The binder covers a patch of β-sheet and an adjoining helix on the ribonuclease P protein component of an Oscillospiraceae bacterium. Aromatic and aliphatic side chains lie across this surface, with lysines and arginines among them.

Target sequence: MKNTVSIKENREFSYLYRRGKFISSDCLIIYFRANRFNKNRLGITVSKKVGKAVIRNRVRRRIKESYREVESMLPLSYDFVIVARSSASLADYKKILSALKYLFKKAGLLSYEKNTDRDN

The binder is a nanobody, starting from this sequence: QVQLVESGGGSVQAGGSLRLSCAASGQTLSDHVMGWFRQAPGKEREGVAALIDIVDYTYYADSVKGRFTVSLDNAKNTVYLQMNSLKPEDTALYYCAALPLTSFSSFPEKYFSYWGQGTQVTVSA

Computed backbone of the complex, before any changes:
Amino acid sequence: MKNTVSIKENREFSYLYRRGKFISSDCLIIYFRANRFNKNRLGITVSKKVGKAVIRNRVRRRIKESYREVESMLPLSYDFVIVARSSASLADYKKILSALKYLFKKAGLLSYEKNTDRDN
Amino acid sequence: QVQLVESGGGSVQAGGSLRLSCAASGQTLSDHVMGWFRQAPGKEREGVAALIDIVDYTYYADSVKGRFTVSLDNAKNTVYLQMNSLKPEDTALYYCAALPLTSFSSFPEKYFSYWGQGTQVTVSA
Repeated sequence: MKNTVSIKENREFSYLYRRGKFISSDCLIIYFRANRFNKNRLGITVSKKVGKAVIRNRVRRRIKESYREVESMLPLSYDFVIVARSSASLADYKKILSALKYLFKKAGLLSYEKNTDRDN
Repeated sequence: QVQLVESGGGSVQAGGSLRLSCAASGQTLSDHVMGWFRQAPGKEREGVAALIDIVDYTYYADSVKGRFTVSLDNAKNTVYLQMNSLKPEDTALYYCAALPLTSFSSFPEKYFSYWGQGTQVTVSA
């Protein structure tokens, strides 16, 4: 990741759950809040309902790779927590990526080319 | 479109316990931020506890931490507040509230969309 560091401490996750804005789709939730740093910070929470550890680690990896693909289109100085919902266990990479793009766009955080291409 | 009904209130002596229930109809509570609030006579309503089941997050006000426990029974679509070691200052009307996770929102009390009618808890010295 070029402009993003990991959130590691539970209190930082809890702060975002309490004070951040959130928006969801069928398979993901994003929590977000502006920070005062020159970098983004990213946490990933995979719901206990997603499955056993092997499945949860696979879903986490797909979310992390999807975030890497969109990172250059995001503003700096934001904290994010991406939460996988139970349906994420059945979602392939393409579904996860589409959901993440949709949520960042709906939150008004996705910066992209000013052209007429549809955001589907 | 969530209806919330609290129950389990009553009178108890200091040091006692009560368990409040908040049964929901209309929508699944696991898709919501669930909160417990209380209002004592002559005071402003305050947040007591909250639960976001999907991220295993619970919050407690400092005044109740260690004494109260919030939990969710998904099968019964009911959130509970277990109140132990009750004190006279816990006397209040207790409310259950819900905020949909599909909302573009945050955690402050003013964003909770659905409220129960409240259940009275009275703790005698």

Every structure and binding outcome here comes from computation rather than measurement. Residues are numbered sequentially along each chain, not by an antibody scheme.

In the starting model, CDR1 forms a salt bridge from D31 to target R85. CDR2 reaches the helix, where binder Y57 and Y59 meet target S14, Y17 and R18. CDR3 lies along the strand carrying target F22, I23 and S24. Each candidate changes the binder and is compared with the parent sequence, the best design up to that point.

For L99I together with F104L, the model expects binding to rise. Both CDR3 positions keep their partners: residue 99 rests against target F22, and residue 104 against target I23 and F32. Nearby, binder L101 gains a backbone-to-backbone hydrogen bond with target S24, and binder S105 comes into contact with target F22. The reshaped hydrophobic side chains may let the loop settle more closely along the strand, though neither change can be credited alone. Both enter the parent sequence.

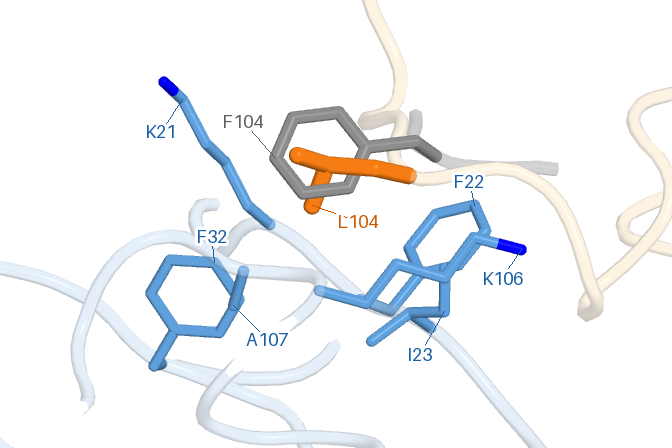
F104L is shown near target F22, I23 and F32, with the old side chain gray, the new one orange and target residues blue. In every panel, a dashed line is a polar contact in that particular model; some don't hold up in repeat predictions, and the text doesn't count them.

If I had to sum up the prediction for F107L, it would be "much better". This CDR3 residue lies against target R18 before and after, while binder L101 loses a hydrogen bond to target S24 but keeps its backbone pairing there. Arginine has a nonpolar stem beneath its charged tip, and leucine may fit against it more comfortably than a rigid ring does. F107L is carried forward.

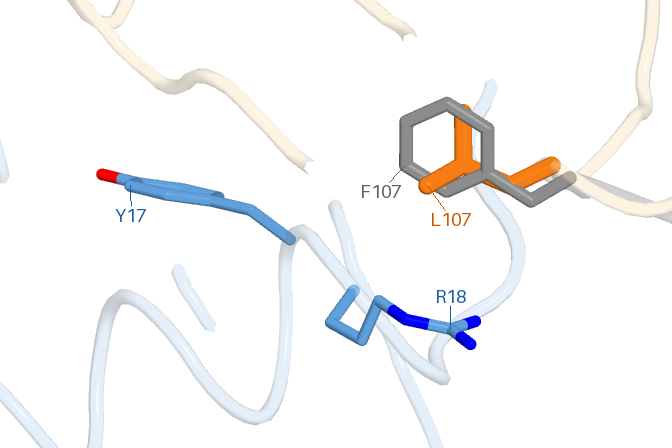
F107L is shown beside target Y17 and R18.

The binder is changed by L107Y, and what follows is a large predicted impairment of binding. Tyrosine still meets target R18, and the lost hydrogen bond from binder L101 to target S24 returns. Both aromatic residues seen here fare much worse than leucine, which suggests that this site prefers a smaller, aliphatic shape. L107 stays.

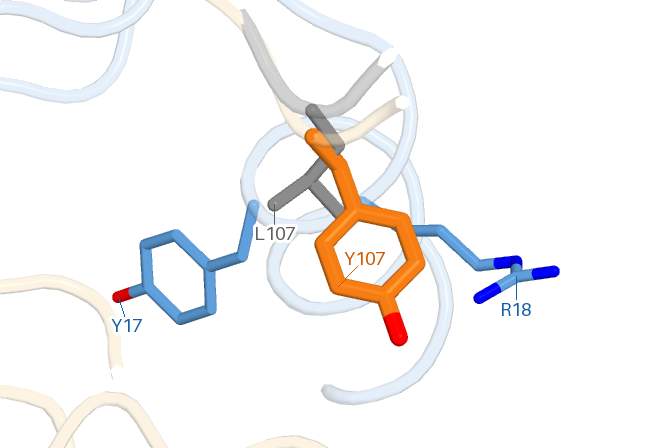
L107Y is shown beside target Y17 and R18.

The Y57R candidate is predicted to be far less able to bind the target. In the parent sequence, this CDR2 tyrosine spans S14, Y17 and R18 on the target helix. Arginine keeps the Y17 contact and adds a hydrogen bond to target N10, but gives up S14 and R18. The new bond probably cannot replace the broad cover of the ring, and a positive charge may be unwelcome near target R18. Y57 stays.

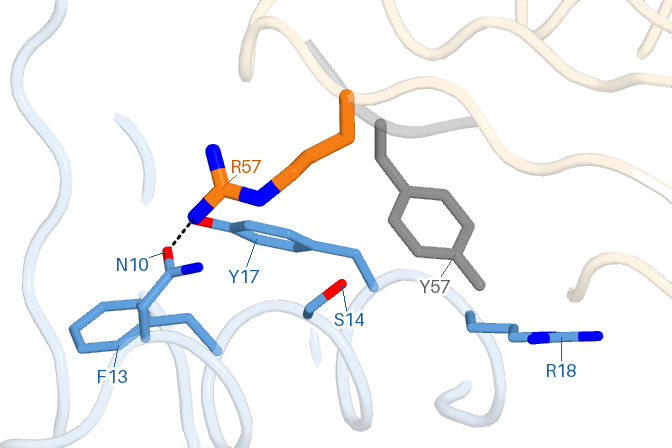
Y57R is shown with target N10, S14, Y17 and R18.

For D31R with T102N, the model expects binding to fall sharply. The salt bridge from binder D31 to target R85 gives way to a close approach of like charges. Binder residue 102 only grazes target I23 and S24, as either threonine or asparagine. Charge repulsion is the likelier cause, although the changes are not tested separately. Neither is kept.

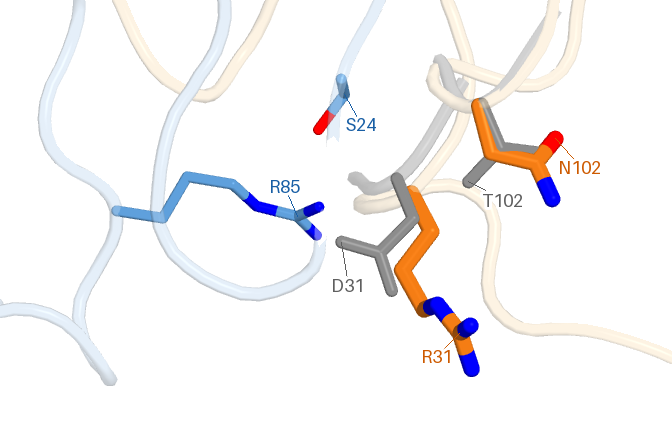
D31R and T102N are shown with target S24 and R85.

Put briefly, the prediction for S106V is "much worse". Serine and valine both contact target K21 from CDR3, and binder I54 gains a contact with target R85, so the contacts do not explain the loss. One possibility is that valine, which branches at its β-carbon, crowds the backbone beside the hydrogen bond between binder S105 and target F22. The parent sequence keeps serine.

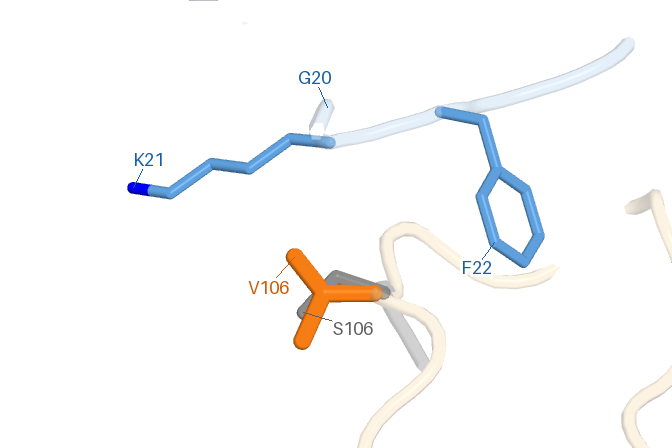
S106V is shown near target G20, K21 and F22.

The binder is changed by I52L, and the computed result is weaker binding. Isoleucine at this CDR2 position only brushes target Y17 and Y31, whereas leucine makes fuller contact with both. Added contact need not mean a better fit: moving the side chain's branch point may disturb the way the loop is supported. The change is dropped.

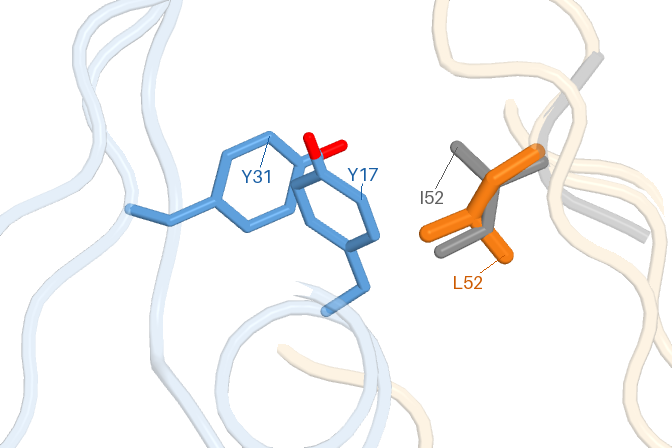
I52L is shown with target Y17 and Y31.

The S106M candidate is expected to bind about as well as the parent sequence. Methionine lies against target K21, just as serine does. Compare this with valine at the same position. Since a longer nonpolar side chain is tolerated, valine's trouble is more plausibly its branching near the backbone than its size or hydrophobicity. With no gain, S106 remains.

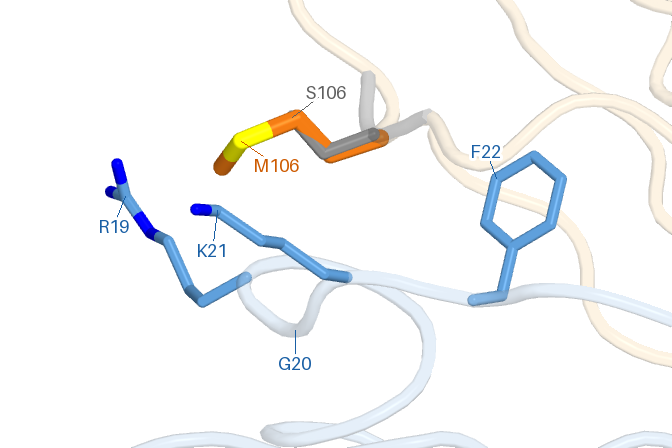
S106M is shown near target R19, G20, K21 and F22.

For S103T, the model expects binding to hold. Either residue makes only glancing contact with target F22 and I23. The extra methyl group seems to find little to cover and little to collide with in this part of CDR3. The parent sequence is unchanged.

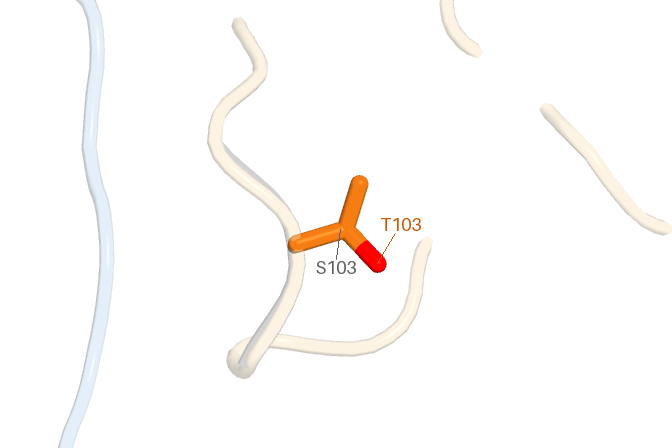
S103T is shown with no target residue close enough to be drawn.

In a word, the prediction for P100Q is "worse". Proline lightly touches target F22, while glutamine has no consistent target partner, although binder D31 and I54 gain contacts with target R85. Proline restricts the backbone, so its value may lie in shaping CDR3 between binder I99 and L101, both of which meet target F22. P100 stays.

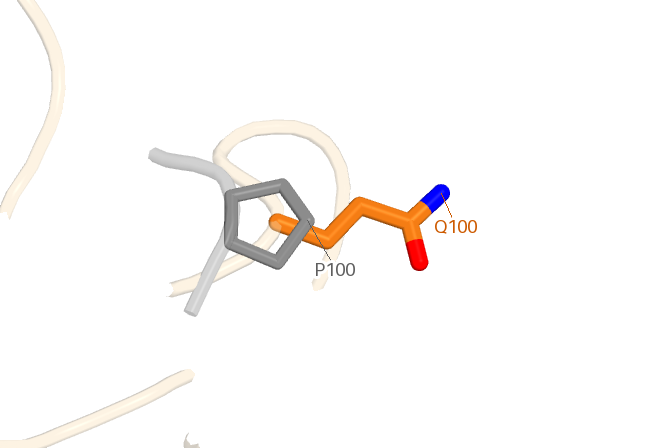
P100Q is shown with no target residue within drawing range.

The binder is changed by I99T and S105F, and what follows is a severe predicted impairment. In the parent sequence, both positions contact target F22, and binder S105 also forms a backbone-to-backbone hydrogen bond with it. The model cannot place this candidate reliably on the target, so there are no new contacts to interpret. A more polar residue at 99 could weaken a hydrophobic contact, or a ring at 105 could obstruct the approach to the strand. Both changes are discarded.

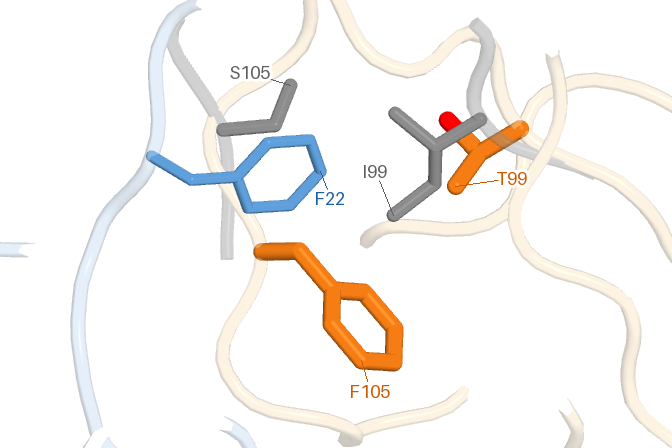
I99T and S105F are shown with target F22.

The V55L candidate is predicted to be much less able to bind. Valine in CDR2 sits against target Y17 and V83, and leucine reaches target Y31 as well. Other contacts appear, including hydrogen bonds from binder L101 to target S24 and from binder S106 to the backbone of target G20. However, binder Y57 loses touch with target R18. The longer side chain may shift the loop out of its fit against the helix. V55 stays.

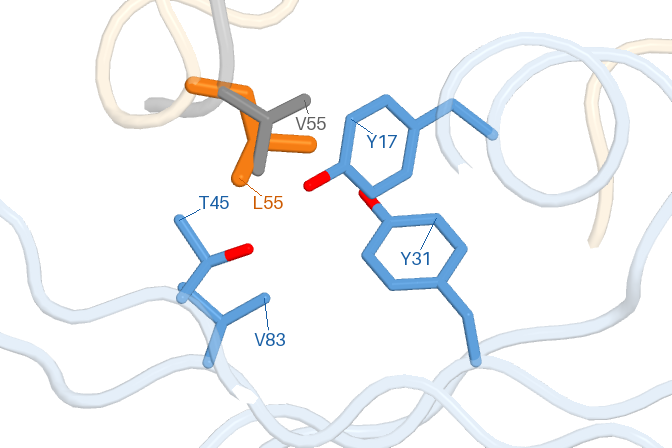
V55L is shown among target Y17, Y31, T45 and V83.

For I54V, the model expects binding to rise. This CDR2 residue contacts target I29 both before and after the change, so the contacts offer no clear reason. Valine keeps the β-branched, nonpolar character of isoleucine with one carbon fewer, and may simply fit the space with less strain. I54V joins the parent sequence.

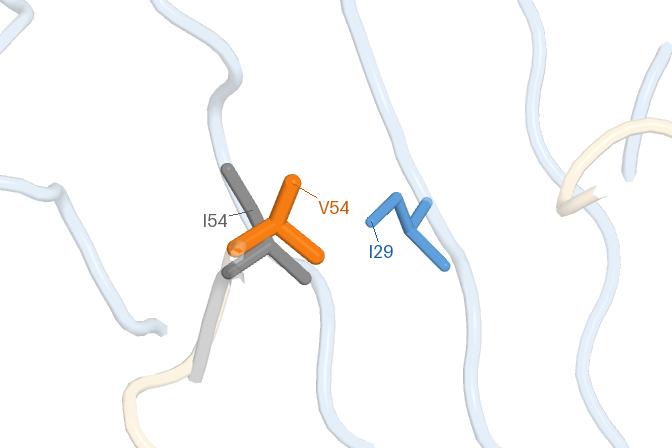
I54V is shown beside target I29.

Summed up, the prediction for V55P with S105G is "much worse". Proline keeps valine's contacts with target Y17 and V83 and adds target Y31. Glycine preserves the backbone hydrogen bond with target F22 but loses serine's other contact with it. Binder V54 also leaves target I29, while binder L101 and S106 gain hydrogen bonds to target S24 and G20, respectively. This candidate alone cannot tell us which change does the harm, and neither is kept.

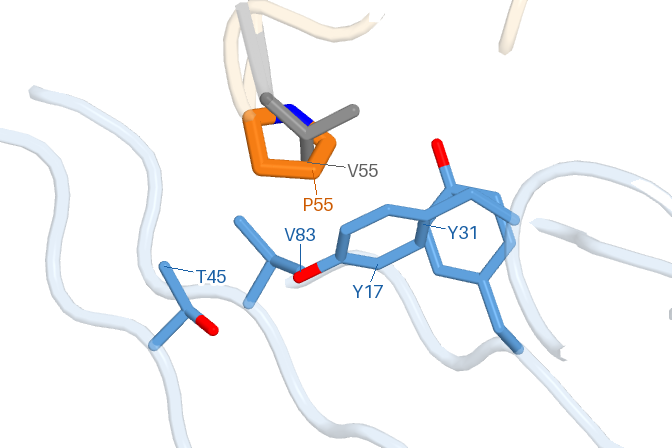
V55P, from the paired change, is shown among target Y17, Y31, T45 and V83.

The binder is changed by V55P alone, and predicted binding again suffers greatly, so the glycine is not needed for a large loss. Proline adds target Y31 to valine's partners, and binder L101 gains a hydrogen bond to target S24, but binder Y59 loses its hydrogen bond to target R18. Proline's constrained backbone may distort CDR2. Notice that leucine and proline, each tried singly at 55, both cost an interaction with target R18. Valine is retained.

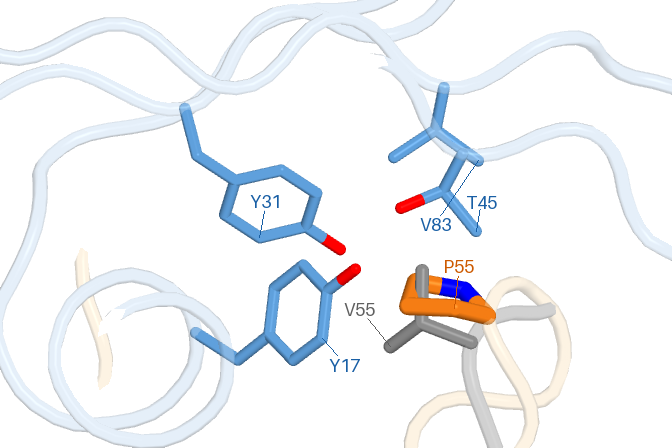
V55P, as a single change, is shown among target Y17, Y31, T45 and V83.

The candidate carrying L101H and L104G is expected to be far less able to bind. Histidine still meets target F22, adds target I29 and has a hydrogen bond to target S24, but leucine's backbone-to-backbone pairing with S24 is gone. Glycine at 104 abandons target I23 and F32 and bonds to the backbone of target F22, which binder S105 no longer does. Binder I99 loses target F22 and binder Y59 loses its hydrogen bond to target R18, though binder S106 picks up target R19. Together the changes appear to alter how CDR3 lines up with the strand. Both leucines stay.

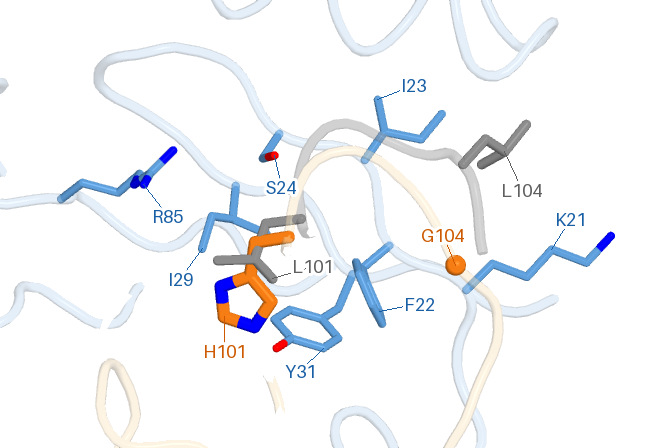
L101H and L104G are shown near target F22, I23, S24 and I29.

For P108D, the model expects binding to stay about the same. Neither proline nor aspartate makes a lasting contact with the target. A negative charge apparently earns little without a partner, even against a protein rich in basic residues. The change is not carried forward.

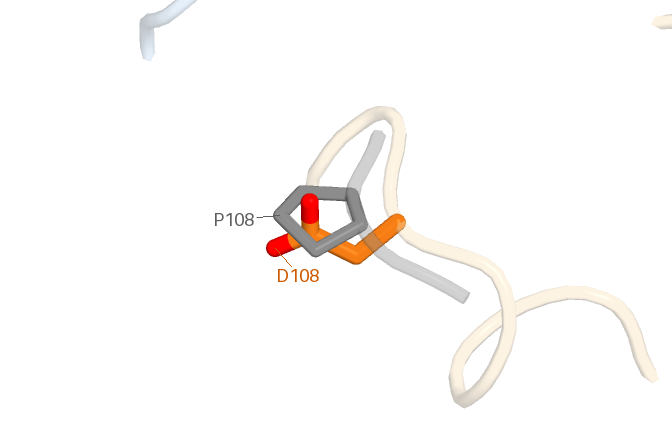
P108D is shown with no target residue near enough to appear.

The best design overall carries I54V, L99I, F104L and F107L, and is predicted to bind far better than the starting nanobody. Its interface is modelled with confidence and includes a salt bridge from binder D53 to target K49.

Final sequence: QVQLVESGGGSVQAGGSLRLSCAASGQTLSDHVMGWFRQAPGKEREGVAALIDVVDYTYYADSVKGRFTVSLDNAKNTVYLQMNSLKPEDTALYYCAAIPLTSLSSLPEKYFSYWGQGTQVTVSA

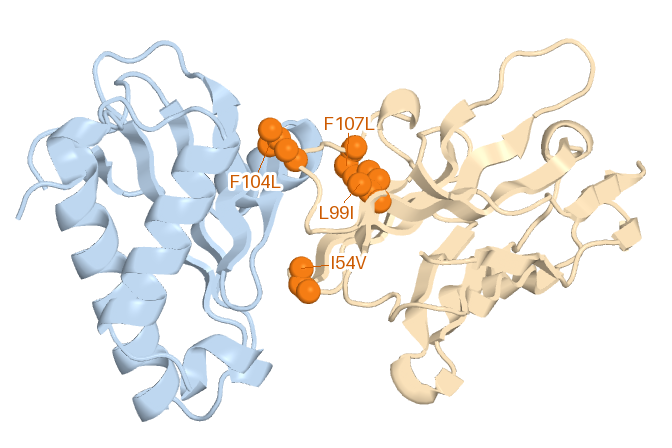
The whole final complex is shown with the target pale blue, the binder pale orange and the side chains that differ from the start as orange spheres.

What does this target want from a binder? Along its strand, the predictions favor a CDR3 that pairs backbone to backbone, binder L101 with target S24 and binder S105 with target F22. Aliphatic side chains complete the fit: binder I99 and L101 on target F22, and binder L104 on target I23 and F32, with proline kept at 100. Along the helix, they favor tyrosines at binder positions 57 and 59 and leucine at 107, all gathered around target R18. Compact valines suit binder positions 54 and 55, and acidic residues at 31 and 53 complement target R85 and K49.

The predictions argue against an aromatic ring at binder position 107, arginine at 57, leucine at 52, leucine or proline at 55, and valine at 106. On the weaker evidence of paired changes, they also discourage a positive charge facing target R85 and the loss of hydrophobic side chains at binder positions 99, 101 and 104. Binder positions 103 and 108 tolerate the changes tried. Overall, the models favor side chains that fit the available space over those that merely touch more of the target.